The binder covers a largely hydrophobic surface of beta strands and neighboring loops on the Fe2OG dioxygenase domain of tll1907, a PKHD-type hydroxylase from Thermosynechococcus vestitus.

The target sequence: KIIGPLLFSRYEVGMAYGTHTDNALMGSGDQLRRSDVSLTIFLNDPFAYEGGALVLDTSLGEQYFKLPAGSMIVYPSIFLHRVETVSKGVRLVAVAWVQS

The starting minibinder, 82 residues long: QPLFLIIPLIPTKENPTLTTRVVLRGLRIEVEAKYYEDDDDGEETATTIIKISKADEDDPNPFTLILDYNFKTGDAAVTLIQ

This is the structural model for those sequences.
Amino acid sequence: KIIGPLLFSRYEVGMAYGTHTDNALMGSGDQLRRSDVSLTIFLNDPFAYEGGALVLDTSLGEQYFKLPAGSMIVYPSIFLHRVETVSKGVRLVAVAWVQS
Amino acid sequence: QPLFLIIPLIPTKENPTLTTRVVLRGLRIEVEAKYYEDDDDGEETATTIIKISKADEDDPNPFTLILDYNFKTGDAAVTLIQ
């Protein structure tokens, strides 16, 4: 069981996050295909940075998200995803992971 | 069933109350966001409460996770109720 505070993340030029799933980040409570959820809150204007899209690999293909500040995207933790390299500016997000 | 959900979190003076209730992958996600002016100094503020709990009310292992975030100040609080 994880008590998940919001984790604030700042991506500066040259920073990225490689393809992964969030359910592999947890060291306890591991269950096949549990109802685990990841969320990302976008904290700054997408025009404040270049690159840095959140990319979700869904059954319909890759989906790219650079959402307005104050938007939250919620998705299953089993989805493969990545963050594209930031090439200009700063990307600010808050993330949380909810597991049973 | 949706693949992912996009939920707006910021209320405004013109739309001062946002309420969202959805279920995804066995979790209930409830967002309540309010805009108001502080009684003491008249400052405008916008706060958002995100409540996450088990969708099945009979689940033997209940929890409620509350994320309280103030987008003006950046202040955050997390509460876990089991």

All structures and binding effects here are computed, not measured. Each candidate is compared with the template, the best design so far, and its mutations carry forward only if it improves on that template. Mutated positions are always the binder's, and the residues they touch are the target's.

Binder F4 lies against target L56, F65, I73 and Y75, while L9 touches target I41, G70 and M72. With F to L at position 4 and L to Q at position 9, does the candidate retain, exceed or fall short of the template's predicted binding? It falls far short, and no reliable bound structure emerges. Shrinking one hydrophobic side chain and making another polar could both contribute.

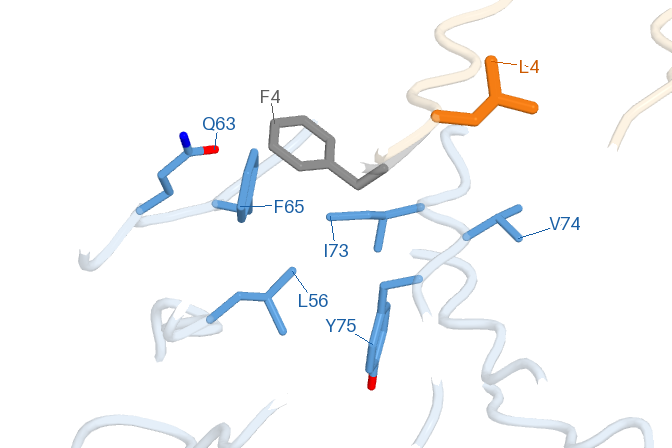
F to L at position 4, with the old side chain gray, the new one orange, and target residues including L56, F65, I73 and Y75 blue. Throughout, dashed lines are the polar contacts of just the one model drawn; the discussion ignores those that don't recur across predictions.

Binder I7 touches target M72 and shares a backbone hydrogen bond with it. Would I to Y at position 7, plus F to W at position 4 beside target F65, make binding weaker or stronger? Much weaker, the prediction says. Y7 keeps its contacts and adds target V74, but W4 trades target L56 and Y75 for T58 and Q63. The larger ring may fit the hydrophobic patch poorly, though either mutation could be responsible.

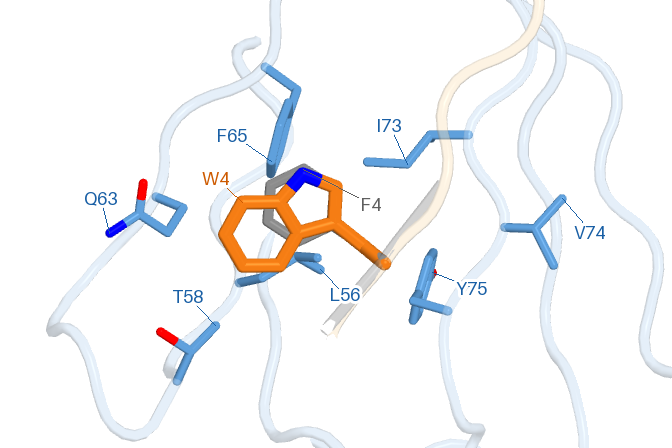
F to W at position 4, near target L56, T58, Q63, F65 and Y75.

Binder F71 rests on target I41 and G70, and I7 on M72. True or false: I to L at position 7 with F to N at position 71 weakens binding? True, predicted binding drops. L7 preserves the old contacts, but N71 has no lasting partner, and binder Y69 and I52 lose contacts too. Removing the aromatic ring is a plausible cause.

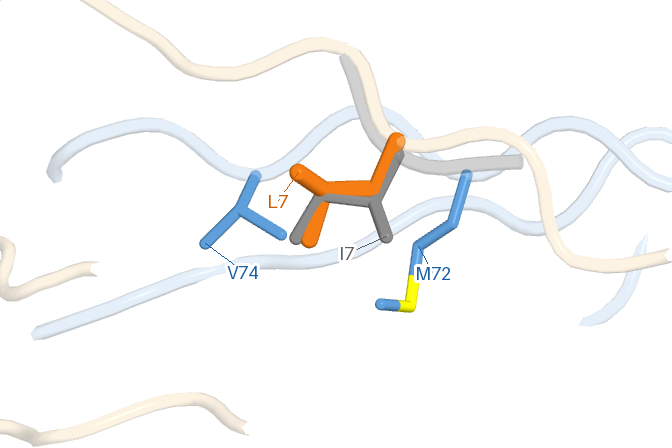
I to L at position 7, beside target M72 and V74.

On the binder's strands, V31 grazes target M72, and Y69 meets target F8 and L43. If V to Y at position 31 and Y to I at position 69 were the only differences, would binding stay the same? No, it is predicted to decrease. The binder shifts, I69 touches target G70 instead, and Y31 finds no stable contact. The added ring apparently cannot replace the one removed.

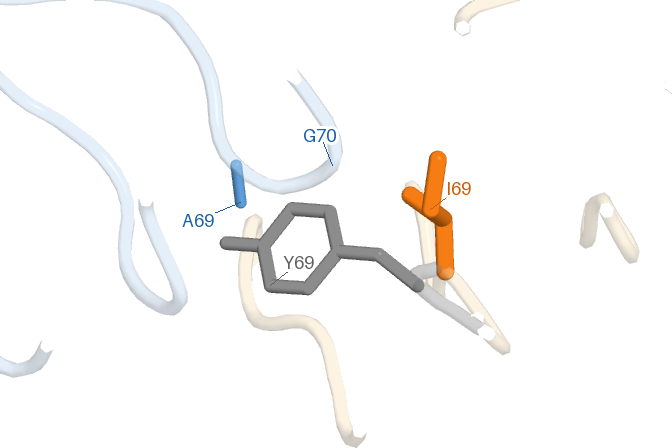
Y to I at position 69, near target A69 and G70, with the old binder overlaid on the new pose.

Binder I50 sits in a strand against target M72. Does I to D at position 50 make the candidate bind more tightly or more loosely? Far more loosely, by prediction, with no dependable placement on the target. Aspartate probably brings a charge into a greasy contact, where giving up its surrounding water is costly.

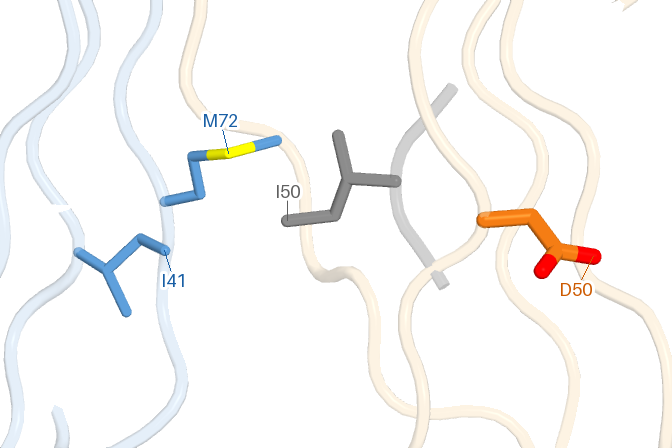
I to D at position 50, overlaid on the template's pose beside target I41 and M72.

Binder loop residue R25 touches target P76 and makes a backbone hydrogen bond to S35. Is binding better with R to Q at position 25, plus I to Y at position 7 against target M72? No, it is computed to be much worse, and the bound arrangement is uncertain. Both candidates carrying Y7 fare badly, which casts suspicion on it without isolating its effect.

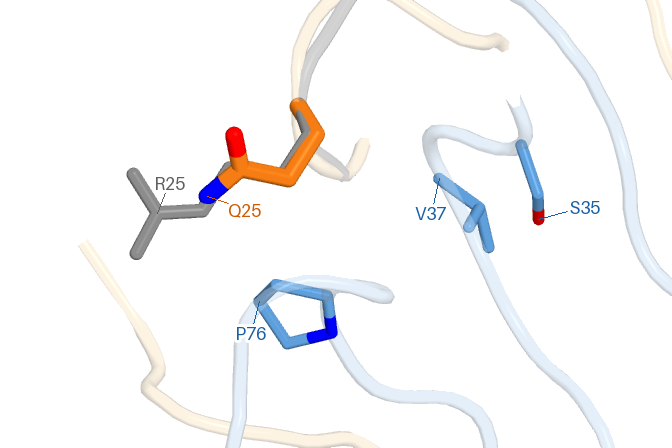
R to Q at position 25, near target S35, V37 and P76.

Take F to L at position 4, on the patch around target F65, with L to F at position 9, against target I41, G70 and M72. Does predicted binding match, beat or trail the template's? It trails badly, with no trustworthy pose. Keeping position 9 hydrophobic is not enough here, perhaps because the F4 ring is missed or F9 is too bulky.

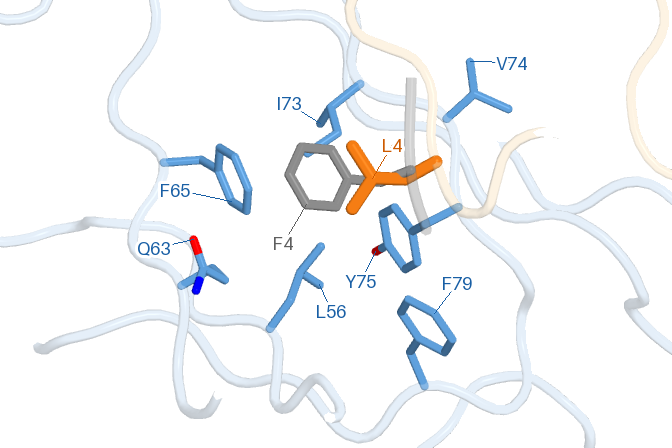
F to L at position 4, among target L56, F65, I73, Y75 and F79.

Would R to P at position 25, replacing the arginine that meets target S35 and P76, weaken or strengthen binding? It strengthens predicted binding greatly, and this candidate becomes the template. P25 itself only brushes target S100, but the binder shifts. Its L65 reaches target L6, and its A76 touches target L43 and forms a backbone hydrogen bond there, while some other contacts loosen. Proline restricts the backbone, so it may favor a loop shape that seats the binder better.

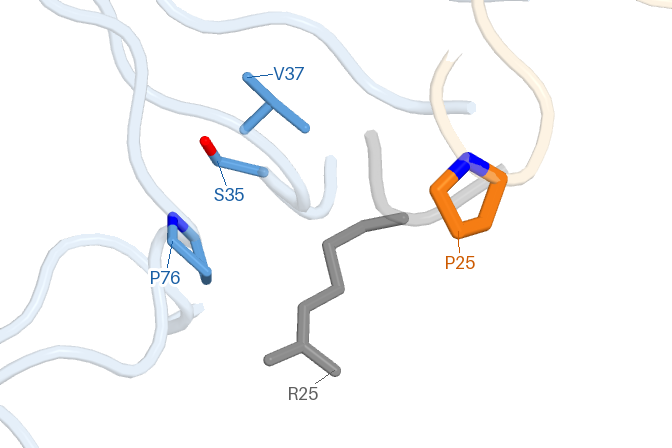
R to P at position 25, with target S35, V37 and P76.

Binder I10 touches target G70 from a loop, and strand residue L24 now only skims target V74. True or false: I to L at position 10 with L to F at position 24 makes a weaker binder? False, predicted binding is stronger, and both mutations join P25 in the template. L10 still touches G70, while F24 spreads across target V37, V74, Y75 and P76. The ring likely fills underused space, although neither mutation is tested alone.

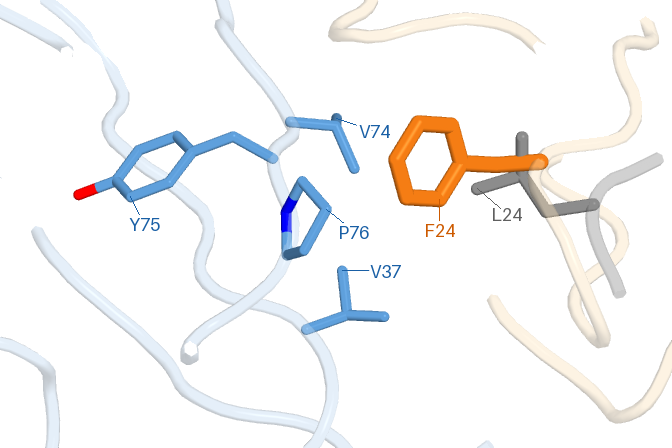
L to F at position 24, beside target V37, V74, Y75 and P76.

Binder L5 pairs its backbone with target V74, and K54 lightly touches target S100. With L to V at position 5 and K to D at position 54, would binding remain the same? Yes, about the same in the prediction. V5 keeps the hydrogen bond and adds packing against V74, while D54 has no steady partner. A backbone bond can plausibly be supplied by either residue at position 5.

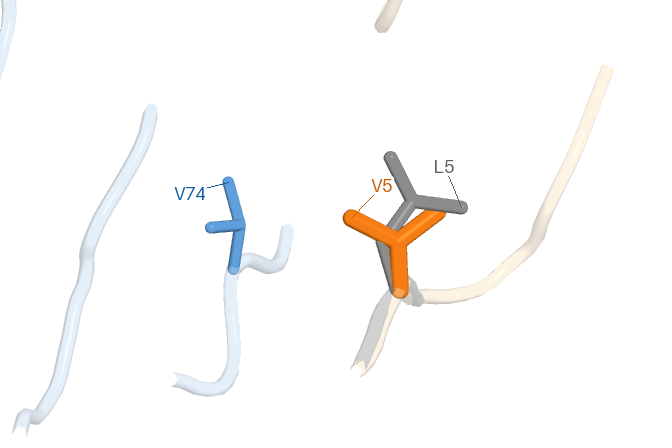
L to V at position 5, next to target V74.

Binder F63 lies in a strand, covering target A96 and V98. Does F to P at position 63 tighten or loosen binding? It loosens predicted binding. P63 touches target I3 instead, and contacts rearrange as far away as binder F4. Proline removes both the ring and a backbone hydrogen bond donor, which probably suits this strand less than the loop at position 25.

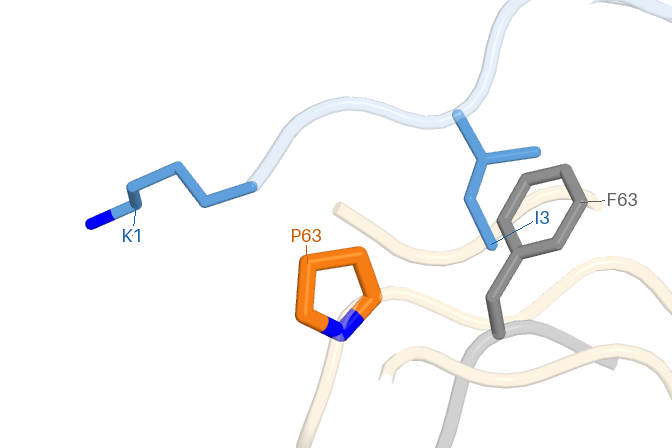
F to P at position 63, near target K1 and I3, with the old binder overlaid on the new pose.

Binder L67 just reaches target L43 and G70, and L80 leans on target L6. Is binding better with L to F at position 67 and L to Y at position 80? No, it is modelled as about the same. F67 settles against target I41, L43 and G70, and Y80 adds target P5. The contacts do not explain why this extra packing brings no gain.

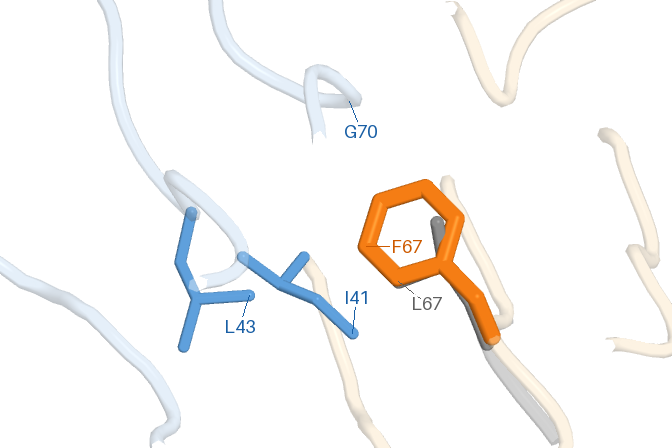
L to F at position 67, beside target I41, L43 and G70.

Binder L27 contacts target V37, V98 and S100, while I50 meets M72. Does L to F at position 27 with I to M at position 50 retain, exceed or fall short of the template's binding? It is predicted to retain it. F27 adds target I2, and M50 adds target I41. Unlike aspartate, methionine keeps position 50 hydrophobic, which may be why it is tolerated.

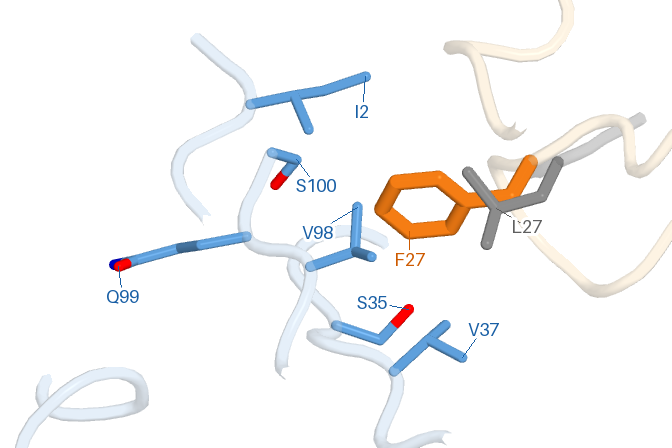
L to F at position 27, near target I2, V37, V98 and S100.

Binder strand residue I52 presses against target L39 and V98. Would I to M at position 52 make binding weaker or stronger? Probably neither, as the predictions are roughly equal. M52 keeps L39 and swaps V98 for target M72, apparently an even hydrophobic trade.

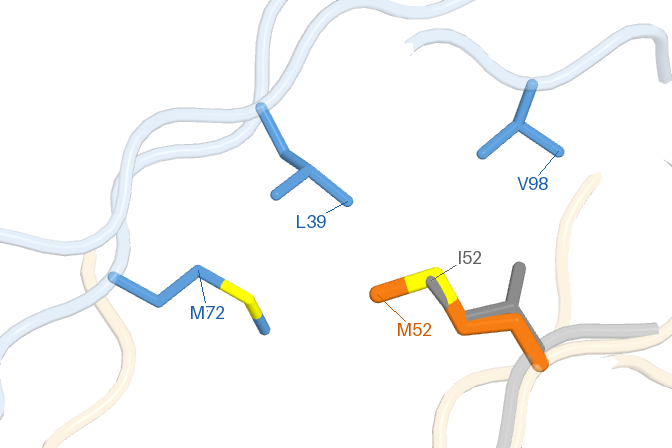
I to M at position 52, among target L39, M72 and V98.

Binder K34 sits in a strand with no persistent target contact. True or false: K to E at position 34 weakens binding? False, predicted binding barely shifts. E34 has no steady partner either, so the reversed charge is probably too remote to matter.

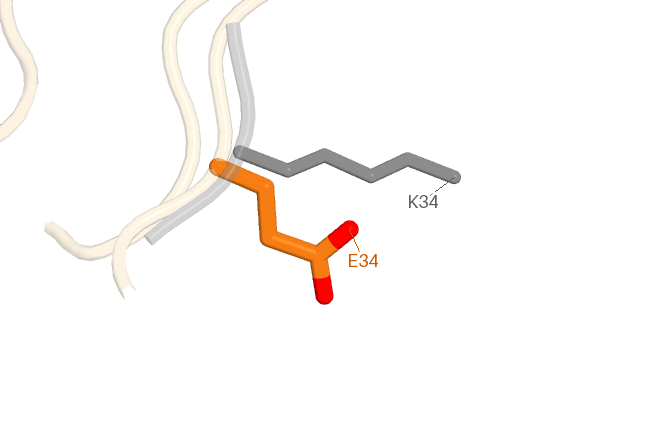
K to E at position 34, with no target residue close enough to draw.

In the template, F4 touches target L56, F65 and Y75, and V78 nestles among target L6, F8, I41 and A94. Would binding hold steady with F to W at position 4 and V to Y at position 78? No, it is expected to fall sharply. W4 again leaves L56 and Y75, reaching target T58, L60, Q63 and I73. Y78 loses L6 and A94 and gains target L43. Both side chains may be too large for their original sites.

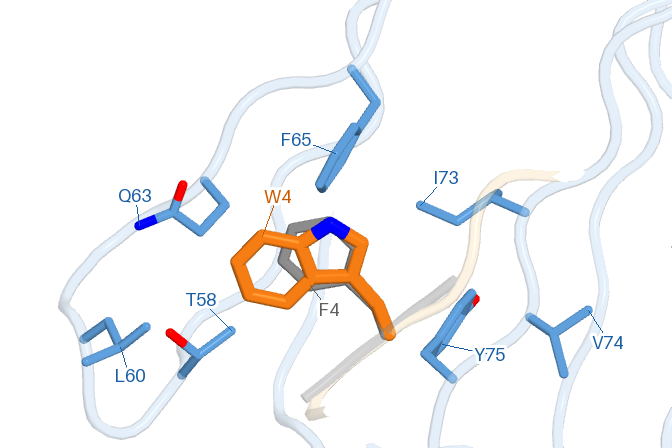
F to W at position 4, near target T58, L60, Q63, F65 and I73.

Binder L65 touches target L6 from a strand. Does L to I at position 65 give tighter or looser binding? Neither, the candidate is predicted to bind about as well. I65 keeps L6 and adds target I41, while binder V78 loses target F8 and I41, so the changes may cancel.

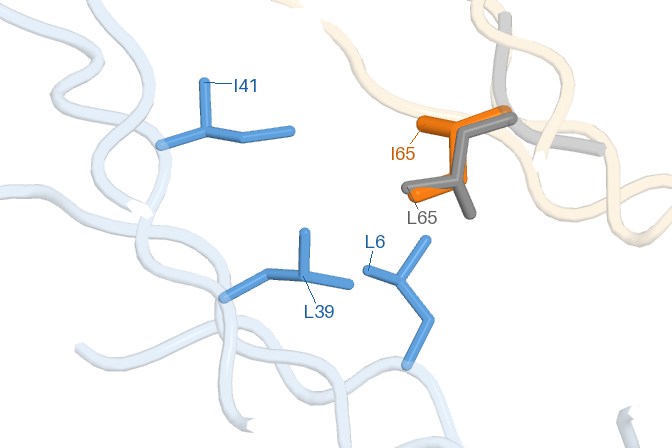
L to I at position 65, beside target L6, L39 and I41.

The best design overall carries I to L at position 10, L to F at position 24 and R to P at position 25. It is predicted to bind far better than the start, with a confidently modelled interface.

Its sequence: QPLFLIIPLLPTKENPTLTTRVVFPGLRIEVEAKYYEDDDDGEETATTIIKISKADEDDPNPFTLILDYNFKTGDAAVTLIQ

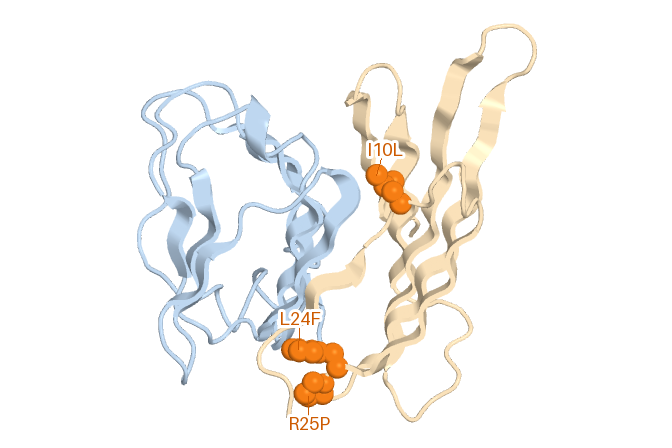
The final complex, with the target pale blue, the binder pale orange, and side chains that differ from the start as orange spheres.

The predictions favor a binder that pairs its backbone with target V74, M72 and G70 through positions 5, 7 and 9, then surrounds that pairing with well-sized hydrophobic side chains. Proline in the loop at position 25 has the clearest support. Phenylalanine at position 24, over target V37 and V74 to P76, is favored alongside leucine at position 10. Position 50 appears to need a nonpolar side chain against target M72, and position 63 does better with phenylalanine than proline. Paired mutations also suggest keeping binder F4, L9, Y69, F71 and the compact V78.

Binder positions 5, 27, 52, 65, 67 and 80 accept the hydrophobic or aromatic swaps tried, without predicted gain. The predictions argue against aspartate at position 50 and proline in the strand at position 63. Less certainly, they also disfavor resizing F4, putting polar residues at position 9 or 71, and placing tyrosine at position 7, 31 or 78.